Side-chain choices in a minibinder for 30S ribosomal protein S30

The target is 30S ribosomal protein S30 from Hyphomicrobium, or possibly one domain of it. The site lies mainly along a helix near its N-terminus, with nearby residues from a strand, loops and another helix.

Target sequence: MNTPLEISFKGLDKSPVIEAKIAERTAKLEKHFDRMTHCRVVVAAPNKHHHKGKTYEIKIDIGIPGGAPLIVTHESAVGQAQEDLKIALRDAFDAADRRLHEIVDKKNTASRAERNRRRPQKPTDLD

The starting binder is a helical miniprotein of 65 residues: ETPAELADRLEREARRRLRRYGPDNEDGRDMLAAARYFLQRLRAARSERERREIAEAYLRFARSQ

Structure prediction before any mutation:
């Protein structure tokens, strides 16, 4: 994986298993979106005084060349087990993947529309 | 135990669990992924402090298994 990845834990202990899962999911995104400039993931327990009712918040910040970063924020509504955190991560990364596909689709559609309206342009000119 | 020896031990344990409980065993897959990511982190580390922090975190993880 060539994309710089930063992982932060707020309000809970660092977990090598969770870090590895985040790295795996980031690598999957990179396979489809190889121009991501960075990926920053924050795993947070929203409030420590709710010690038994942990609701995880996952924030994924993905750098997009030539545009604003993609920010996905996902909150777990399910319990406080590590399995619940794994599910929250899956859902957050699935949302990030959908958002990245939408961004790429918008770029392709806008470029194709401009080509059709003004002058022919090969799709590879989007390089 | 060196970082390379630790990674080998984690990977061997992960493979043992996958043989015993099946290729979809979550603990085995998680341990294998953690061992591989550990090596990746060590290779990318920019300072000896960072390398030491990584090794300590994964040693604590290994001891909890």
């Amino acid at each position: 994986m060539n994309t710089p990845l930063e992982i932060s834990f707020k309000g809970l202990d660092k977990s090598p298993v969770i870090e590895a899962k985040i790295a795996e999911r980031t690598a999957k995104l990179e396979k489809h979106f190889d121009r991501m400039t960075h990926c920053r993931v924050v795993v947070a327990a929203p409030n420590k005084h709710h010690h038994k009712g942990k609701t995880y918040e996952i924030k994924i910040d993905i750098g997009i060349p030539g545009g604003a970063p993609l920010i996905v924020t996902h909150e777990s509504a399910v319990g406080q087990a590590q399995e619940d955190l794994k599910i929250a991560l899956r859902d957050a990364f699935d949302a990030a993947d959908r958002r990245l596909h939408e961004i790429v689709d918008k770029k392709n559609t806008a470029s194709r529309a401009e080509r059709n309206r003004r002058r022919p342009q090969k799709p590879t000119d989007l390089d | 135990e060196t970082p390379a020896e630790l990674a080998d031990r984690l990977e061997r344990e992960a493979r043992r669990r996958l043989r015993r409980y099946g290729p979809d065993n979550e603990d085995g897959r998680d341990m294998l992924a953690a061992a591989r990511y550990f090596l990746q982190r060590l290779r990318a580390a920019r300072s000896e402090r960072e390398r030491r922090e990584i090794a300590e975190a994964y040693l604590r993880f290994a001891r909890s298994q």

Every statement about binding here rests on a prediction, and the structures too are computed, not measured. Each candidate is made from the best design so far, called the parent, and compared with it.

Q: What does L39R do in the binder's second helix?

A: Predicted affinity rises sharply. Neither leucine nor arginine keeps a steady contact with the target here, so the contacts do not explain the gain. Arg39 is carried forward in the new parent.

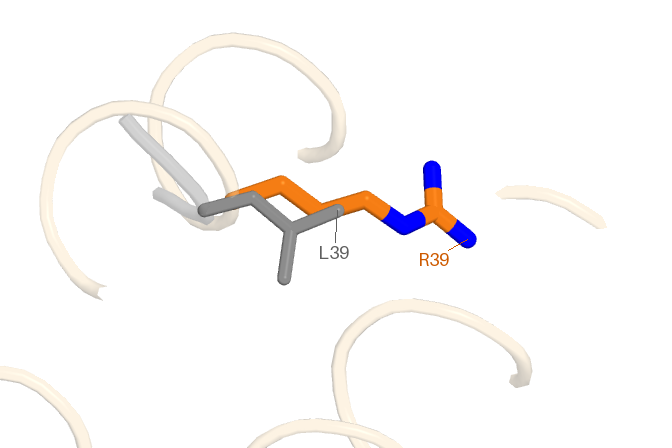
L39R, with the old side chain in gray and the new in orange; target residues, blue in these close-ups, are too distant to appear here. Dashes in these pictures mark polar contacts in a single prediction; the discussion ignores those that don't recur across predictions.

Q: How does Y37N, in the same helix, fare?

A: The calculation strongly disfavors it. The binder's Tyr37 lies against target Glu19, Ala20 and Ala23, whereas the asparagine candidate cannot be placed with confidence. A small polar amide probably cannot cover the alanine surface as a broad ring does.

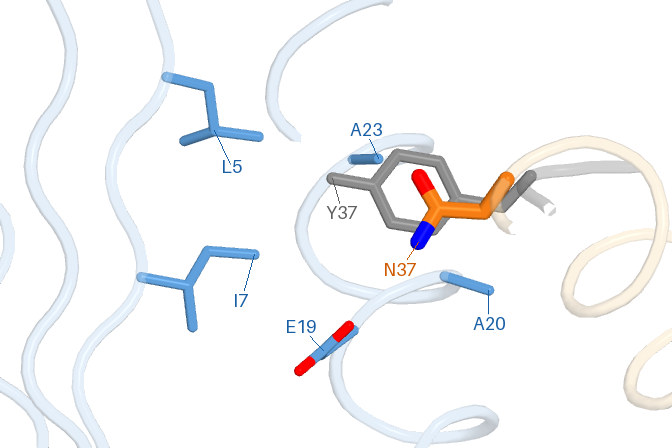
Y37N beside target Leu5, Ile7, Glu19, Ala20 and Ala23.

Q: What follows from E48R, a charge reversal in the third helix?

A: Predicted affinity is essentially unchanged. Neither side chain engages the target consistently, which fits the indifference to charge. The parent keeps Glu48.

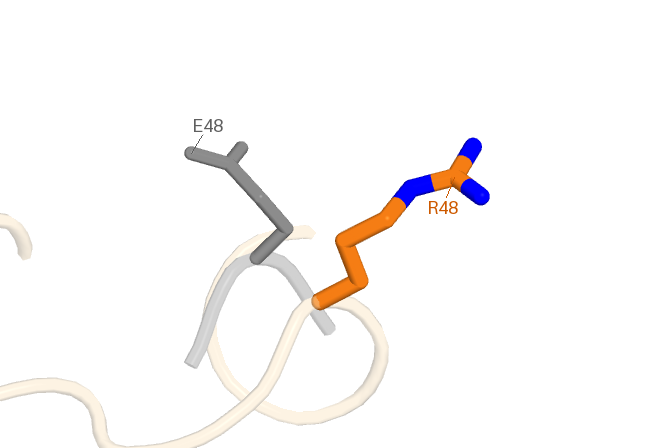
E48R, with no target residue near enough to be drawn.

Q: What happens with Q40W in the second helix?

A: It is expected to reduce affinity. The binder's Gln40 grazes target Met1, while tryptophan finds no lasting partner. The contact between binder Ala34 and target Pro16 also disappears, suggesting that the bulky ring disturbs the fit indirectly.

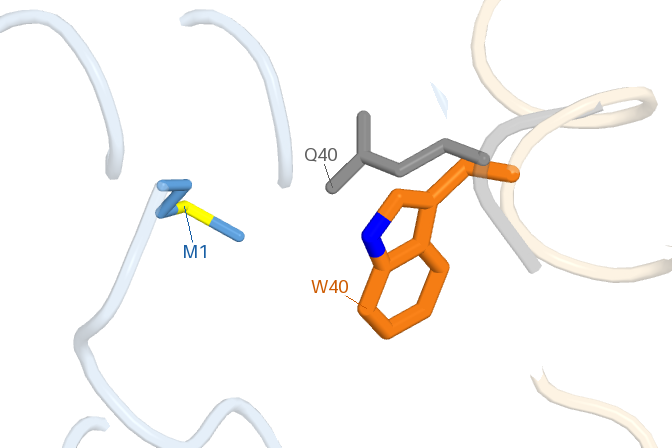
Q40W near target Met1.

Q: How does Q40F+Y58V, spanning the second and third helices, compare?

A: The predicted effect is neutral, and the parent stays. Phe40 gives up the light touch on target Met1, and Val58 loses the tyrosine's contact with target Pro16. The salt bridge from binder Arg41 to target Glu19 also goes, but binder Phe38 now meets Pro16, which may compensate.

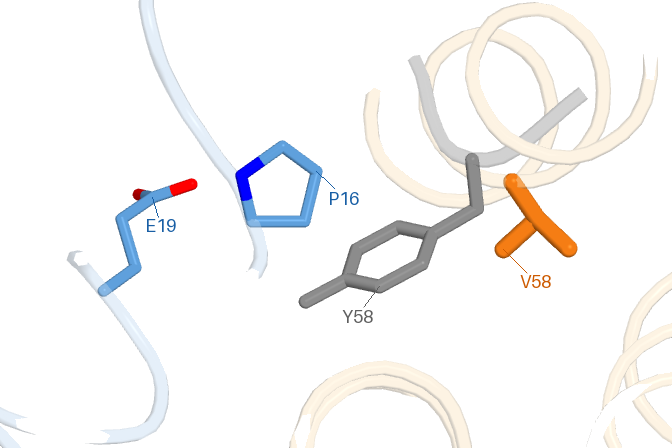
Y58V with target Pro16 and Glu19.

Q: What does A34L do in the second helix?

A: The calculation shows no clear preference. The binder's Ala34 rests against target Pro16, and leucine reaches target Val17 as well, but binder Arg41 loses its salt bridge to target Glu19. The added nonpolar contact and the lost charge pair may cancel. Ala34 remains.

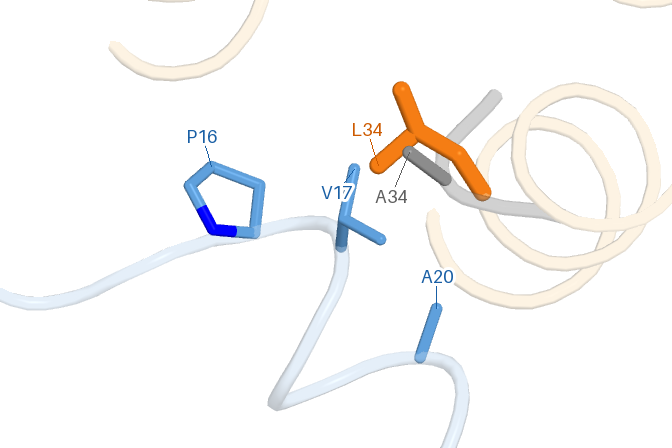
A34L facing target Pro16, Val17 and Ala20.

Q: What is the effect of R41P, also in the second helix?

A: Predicted affinity falls steeply. The binder's Arg41 pairs with target Glu19, and proline leaves no reliable model of the complex. Earlier candidates lose that bridge at little overall cost, so the likelier cause is proline itself, which lacks a backbone amide hydrogen and can distort a helix.

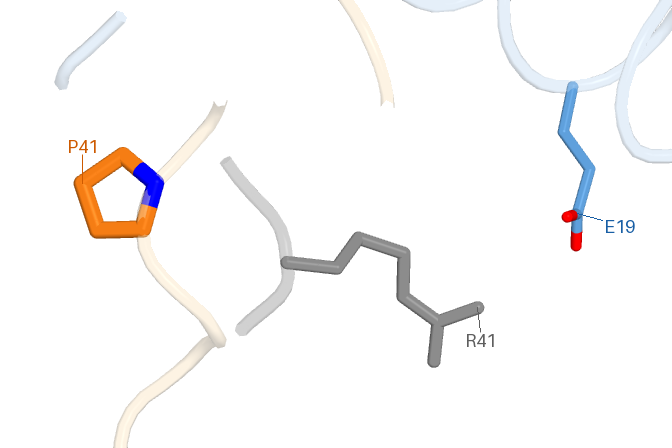
R41P laid onto the parent's pose, with target Glu19.

Q: How does the second-helix pair D30Y+A34Y perform?

A: The predicted effect is strongly negative. The binder's Asp30 sits against target Val17 and forms salt bridges with target Lys21 and Lys86, while binder Ala34 meets target Pro16. With two tyrosines, the binding arrangement is uncertain. Lost charge and crowding are both plausible, and their shares cannot be separated.

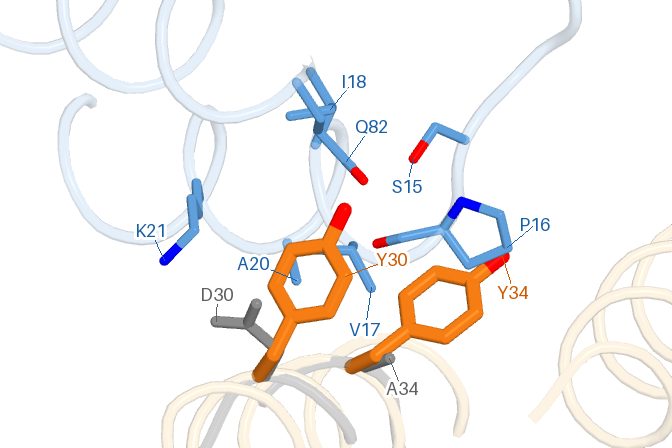
D30Y+A34Y laid onto the parent's pose, among target residues including Pro16, Val17, Ala20 and Lys21.

Q: What comes of F61Y in the third helix?

A: It is expected to enhance affinity, and Tyr61 joins the parent. Both rings lie against target Pro16 and Val17. Tyrosine keeps the aromatic surface and adds a hydroxyl that may suit a partly exposed position, though the unchanged contacts do not establish why it helps.

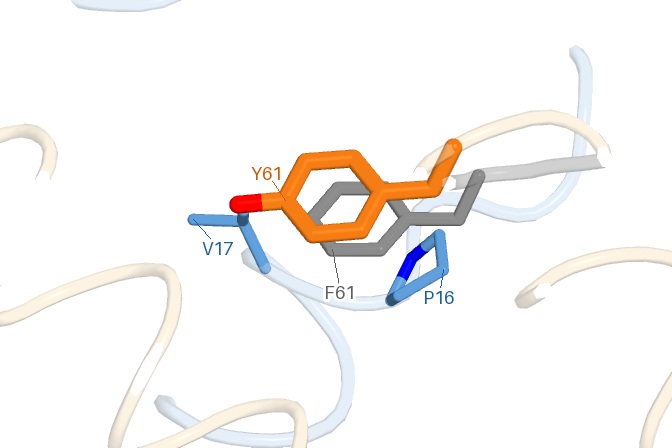
F61Y against target Pro16 and Val17.

Q: And Y61L at the same position?

A: Predicted affinity drops by a wide margin. The binder's Tyr61 covers target Pro16 and Val17, but leucine retains only Pro16. Being hydrophobic seems insufficient here without the reach and flat face of a ring.

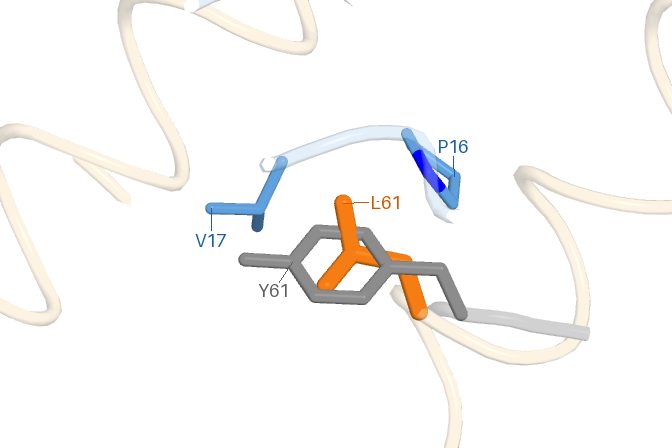
Y61L with target Pro16 and Val17.

Q: What does D30Y+Y58I do across the second and third helices?

A: This candidate is heavily disfavored by the calculation and has no dependable placement. It removes the binder carboxylate that pairs with target Lys21 and Lys86. It also removes Tyr58, which in this parent contacts target Pro16 and hydrogen-bonds to target Glu19. Both candidates containing D30Y fare badly, which casts suspicion on that mutation, but neither tests it alone.

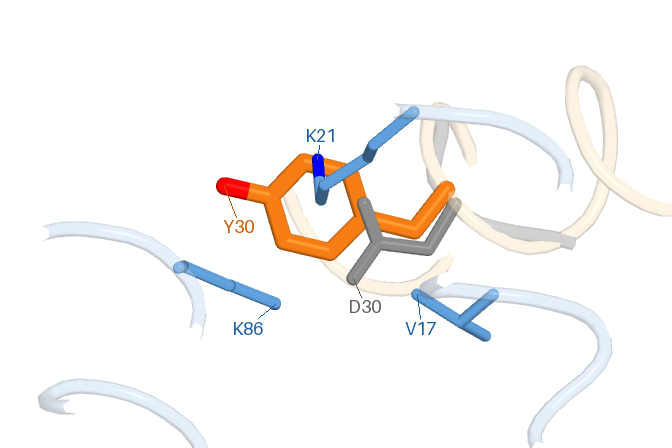
D30Y laid onto the parent's pose, with target Val17, Lys21 and Lys86.

Q: How does Y58G+Y61F, within the third helix, fare?

A: A large loss of affinity is predicted. Gly58 has no side chain to meet target Pro16 or Glu19. Phe61 still covers target Pro16 and Val17, and binder Ala34 gains a contact with Val17. Undoing the favorable F61Y probably costs something, and glycine may add to that through lost contacts and a more flexible helix.

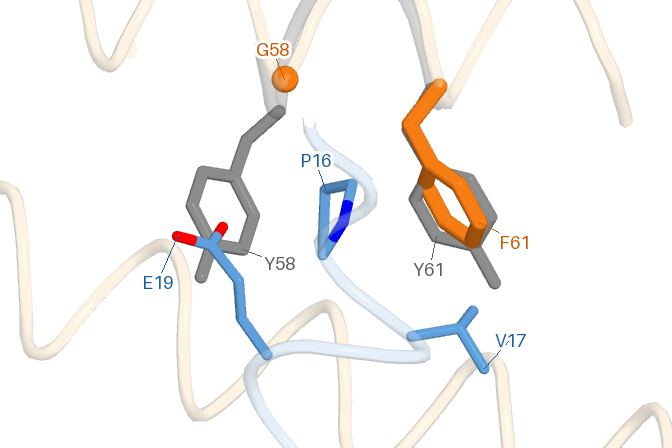
Y58G+Y61F with target Pro16, Val17 and Glu19.

Q: What happens with Y37R in the second helix?

A: It is expected to reduce affinity greatly. The binder's ring over target Glu19, Ala20 and Ala23 is gone, and the complex cannot be modelled with confidence. Arginine could in principle pair with the glutamate, but this result and Y37N both suggest that the patch prefers an aromatic surface.

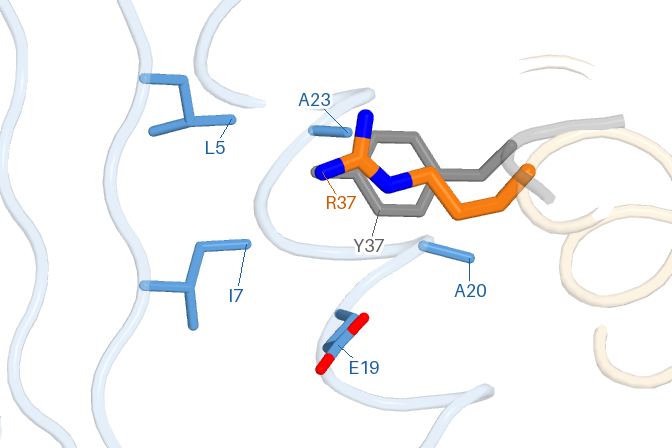
Y37R beside target Leu5, Ile7, Glu19, Ala20 and Ala23.

Q: What does Y61V do in the third helix?

A: Predicted affinity falls sharply. Where the binder's Tyr61 spans target Pro16 and Val17, valine yields no trustworthy arrangement. It is probably too short for the patch, and its branching close to the backbone suits helices poorly.

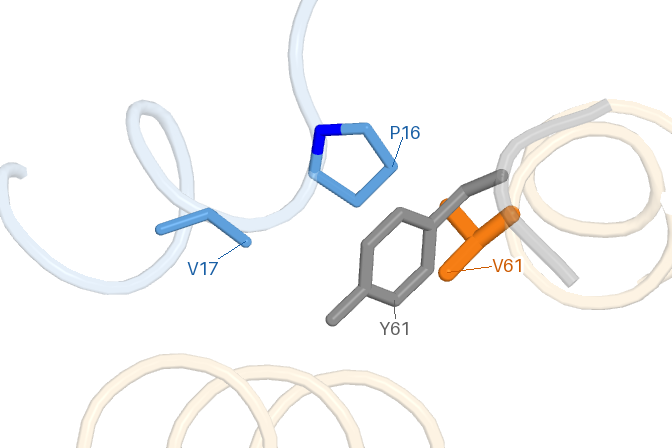
Y61V near target Pro16 and Val17.

Q: How does E26D+A57P, in the second and third helices, compare?

A: The calculation favors it, and both mutations enter the parent. The binder's Glu26 forms a salt bridge with target Lys86 but lies near the like-charged target Glu83; the shorter Asp26 engages neither. Binder Ala57 only brushes target Pro16, whereas Pro57 nestles against target Lys14 and Pro16. Reduced repulsion, added packing or both could account for the gain.

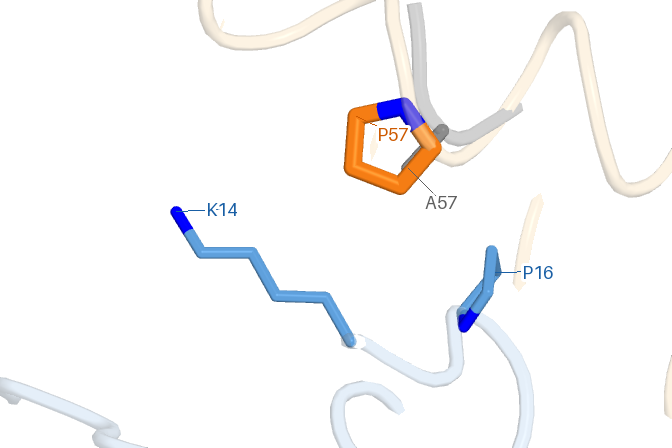
A57P with target Lys14 and Pro16.

Q: What does A34L do in the second helix of this parent?

A: Here its predicted effect is strongly negative. Leucine again extends the contact from target Pro16 to Val17, but binder Pro57 loses target Lys14 and Pro16, and binder Tyr58 loses its hydrogen bond to target Glu19. The extra bulk may hold the third helix away from the target. A mutation that is neutral in one parent can be costly in another with more contacts to lose.

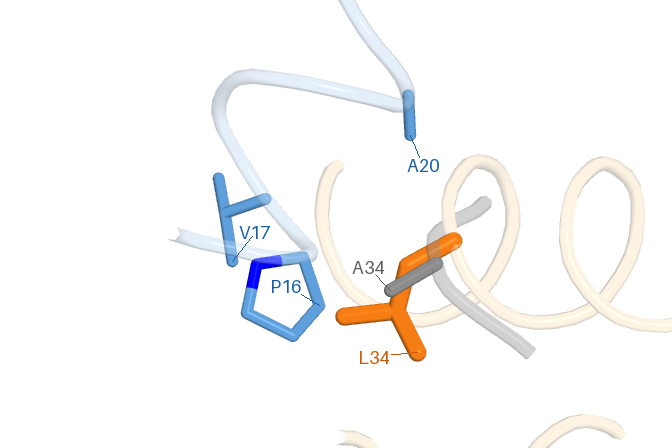
A34L beside target Pro16, Val17 and Ala20.

Q: What is the result of Y61A in the third helix?

A: Much weaker binding is predicted. A methyl group replaces the ring that covers target Pro16 and Val17, and the binder's placement becomes uncertain. Together with leucine and valine, alanine points to a need for an aromatic residue here.

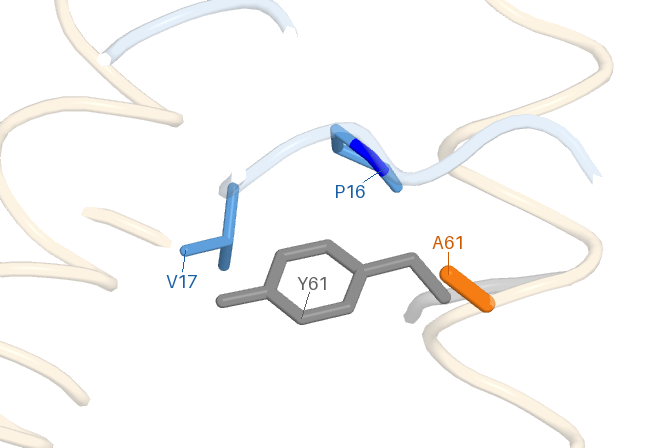
Y61A with target Pro16 and Val17.

Q: How does P57F, in the same helix, perform?

A: Predicted affinity falls. Phenylalanine keeps the proline's contacts with target Lys14 and Pro16 and adds target Ser15, yet the hydrogen bond from binder Tyr58 to target Glu19 is lost. The compact proline may let its neighbor sit better, so touching more residues need not improve a design.

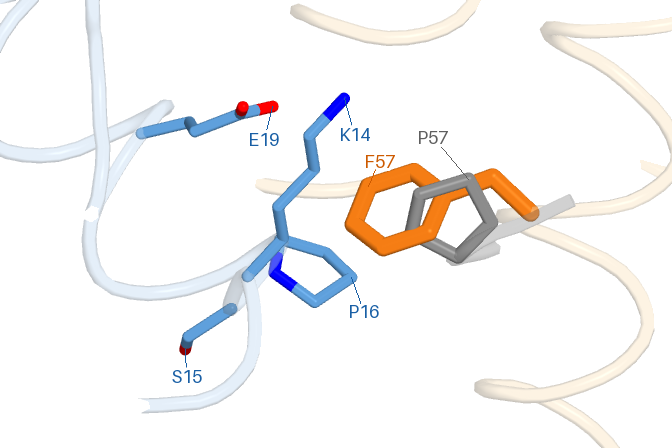
P57F among target Lys14, Ser15, Pro16 and Glu19.

Q: What does D24R+Q40L, in a loop and the second helix, do?

A: Predicted affinity stays about level, and the parent is retained. Binder position 24 has no persistent target contact with either charge, and Leu40 gives up only the glutamine's faint touch on target Met1. Both positions appear peripheral.

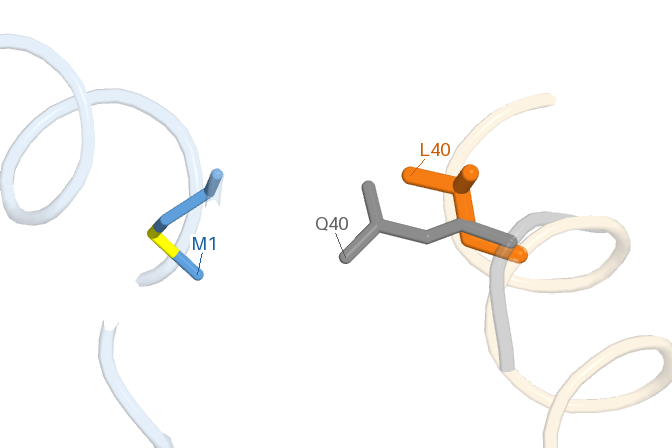
Q40L near target Met1.

The best design overall carries E26D+L39R+A57P+F61Y, and its predicted affinity is far above that of the start.

Final sequence: ETPAELADRLEREARRRLRRYGPDNDDGRDMLAAARYFRQRLRAARSERERREIAEPYLRYARSQ

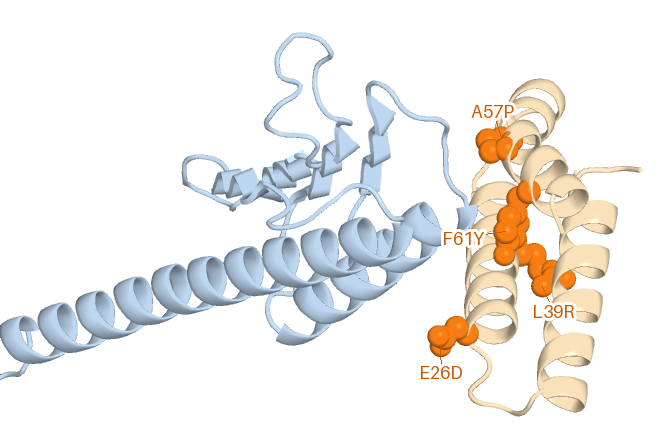
The whole final complex, with the target in pale blue, the binder in pale orange and the side chains that differ from the start as orange spheres.

The predictions favor a binder that surrounds target Pro16 and Val17 with side chains of well-matched size. Binder position 61 does best with an aromatic ring, tyrosine ahead of phenylalanine, and position 34 with a small alanine once Pro57 is present. Proline is preferred to phenylalanine at 57, beside target Lys14. Binder Tyr58 adds contact with target Pro16 and a hydrogen bond to target Glu19, although valine is tolerated there in one paired candidate. Further along, binder Tyr37 covers target Ile7, Glu19, Ala20 and Ala23 in the final model.

Around this core, the favored design matches charges, with binder Asp30 facing target Lys21 and Lys86, and binder Arg41 facing target Glu19. The binder's Arg39 is strongly favored without an explanatory contact, while its Asp26 is supported only in combination with Pro57. The calculations argue against giving up the rings at binder positions 37 and 61, against proline at 41 and tryptophan at 40, and against the tested pairs that put tyrosine at 30 or glycine at 58.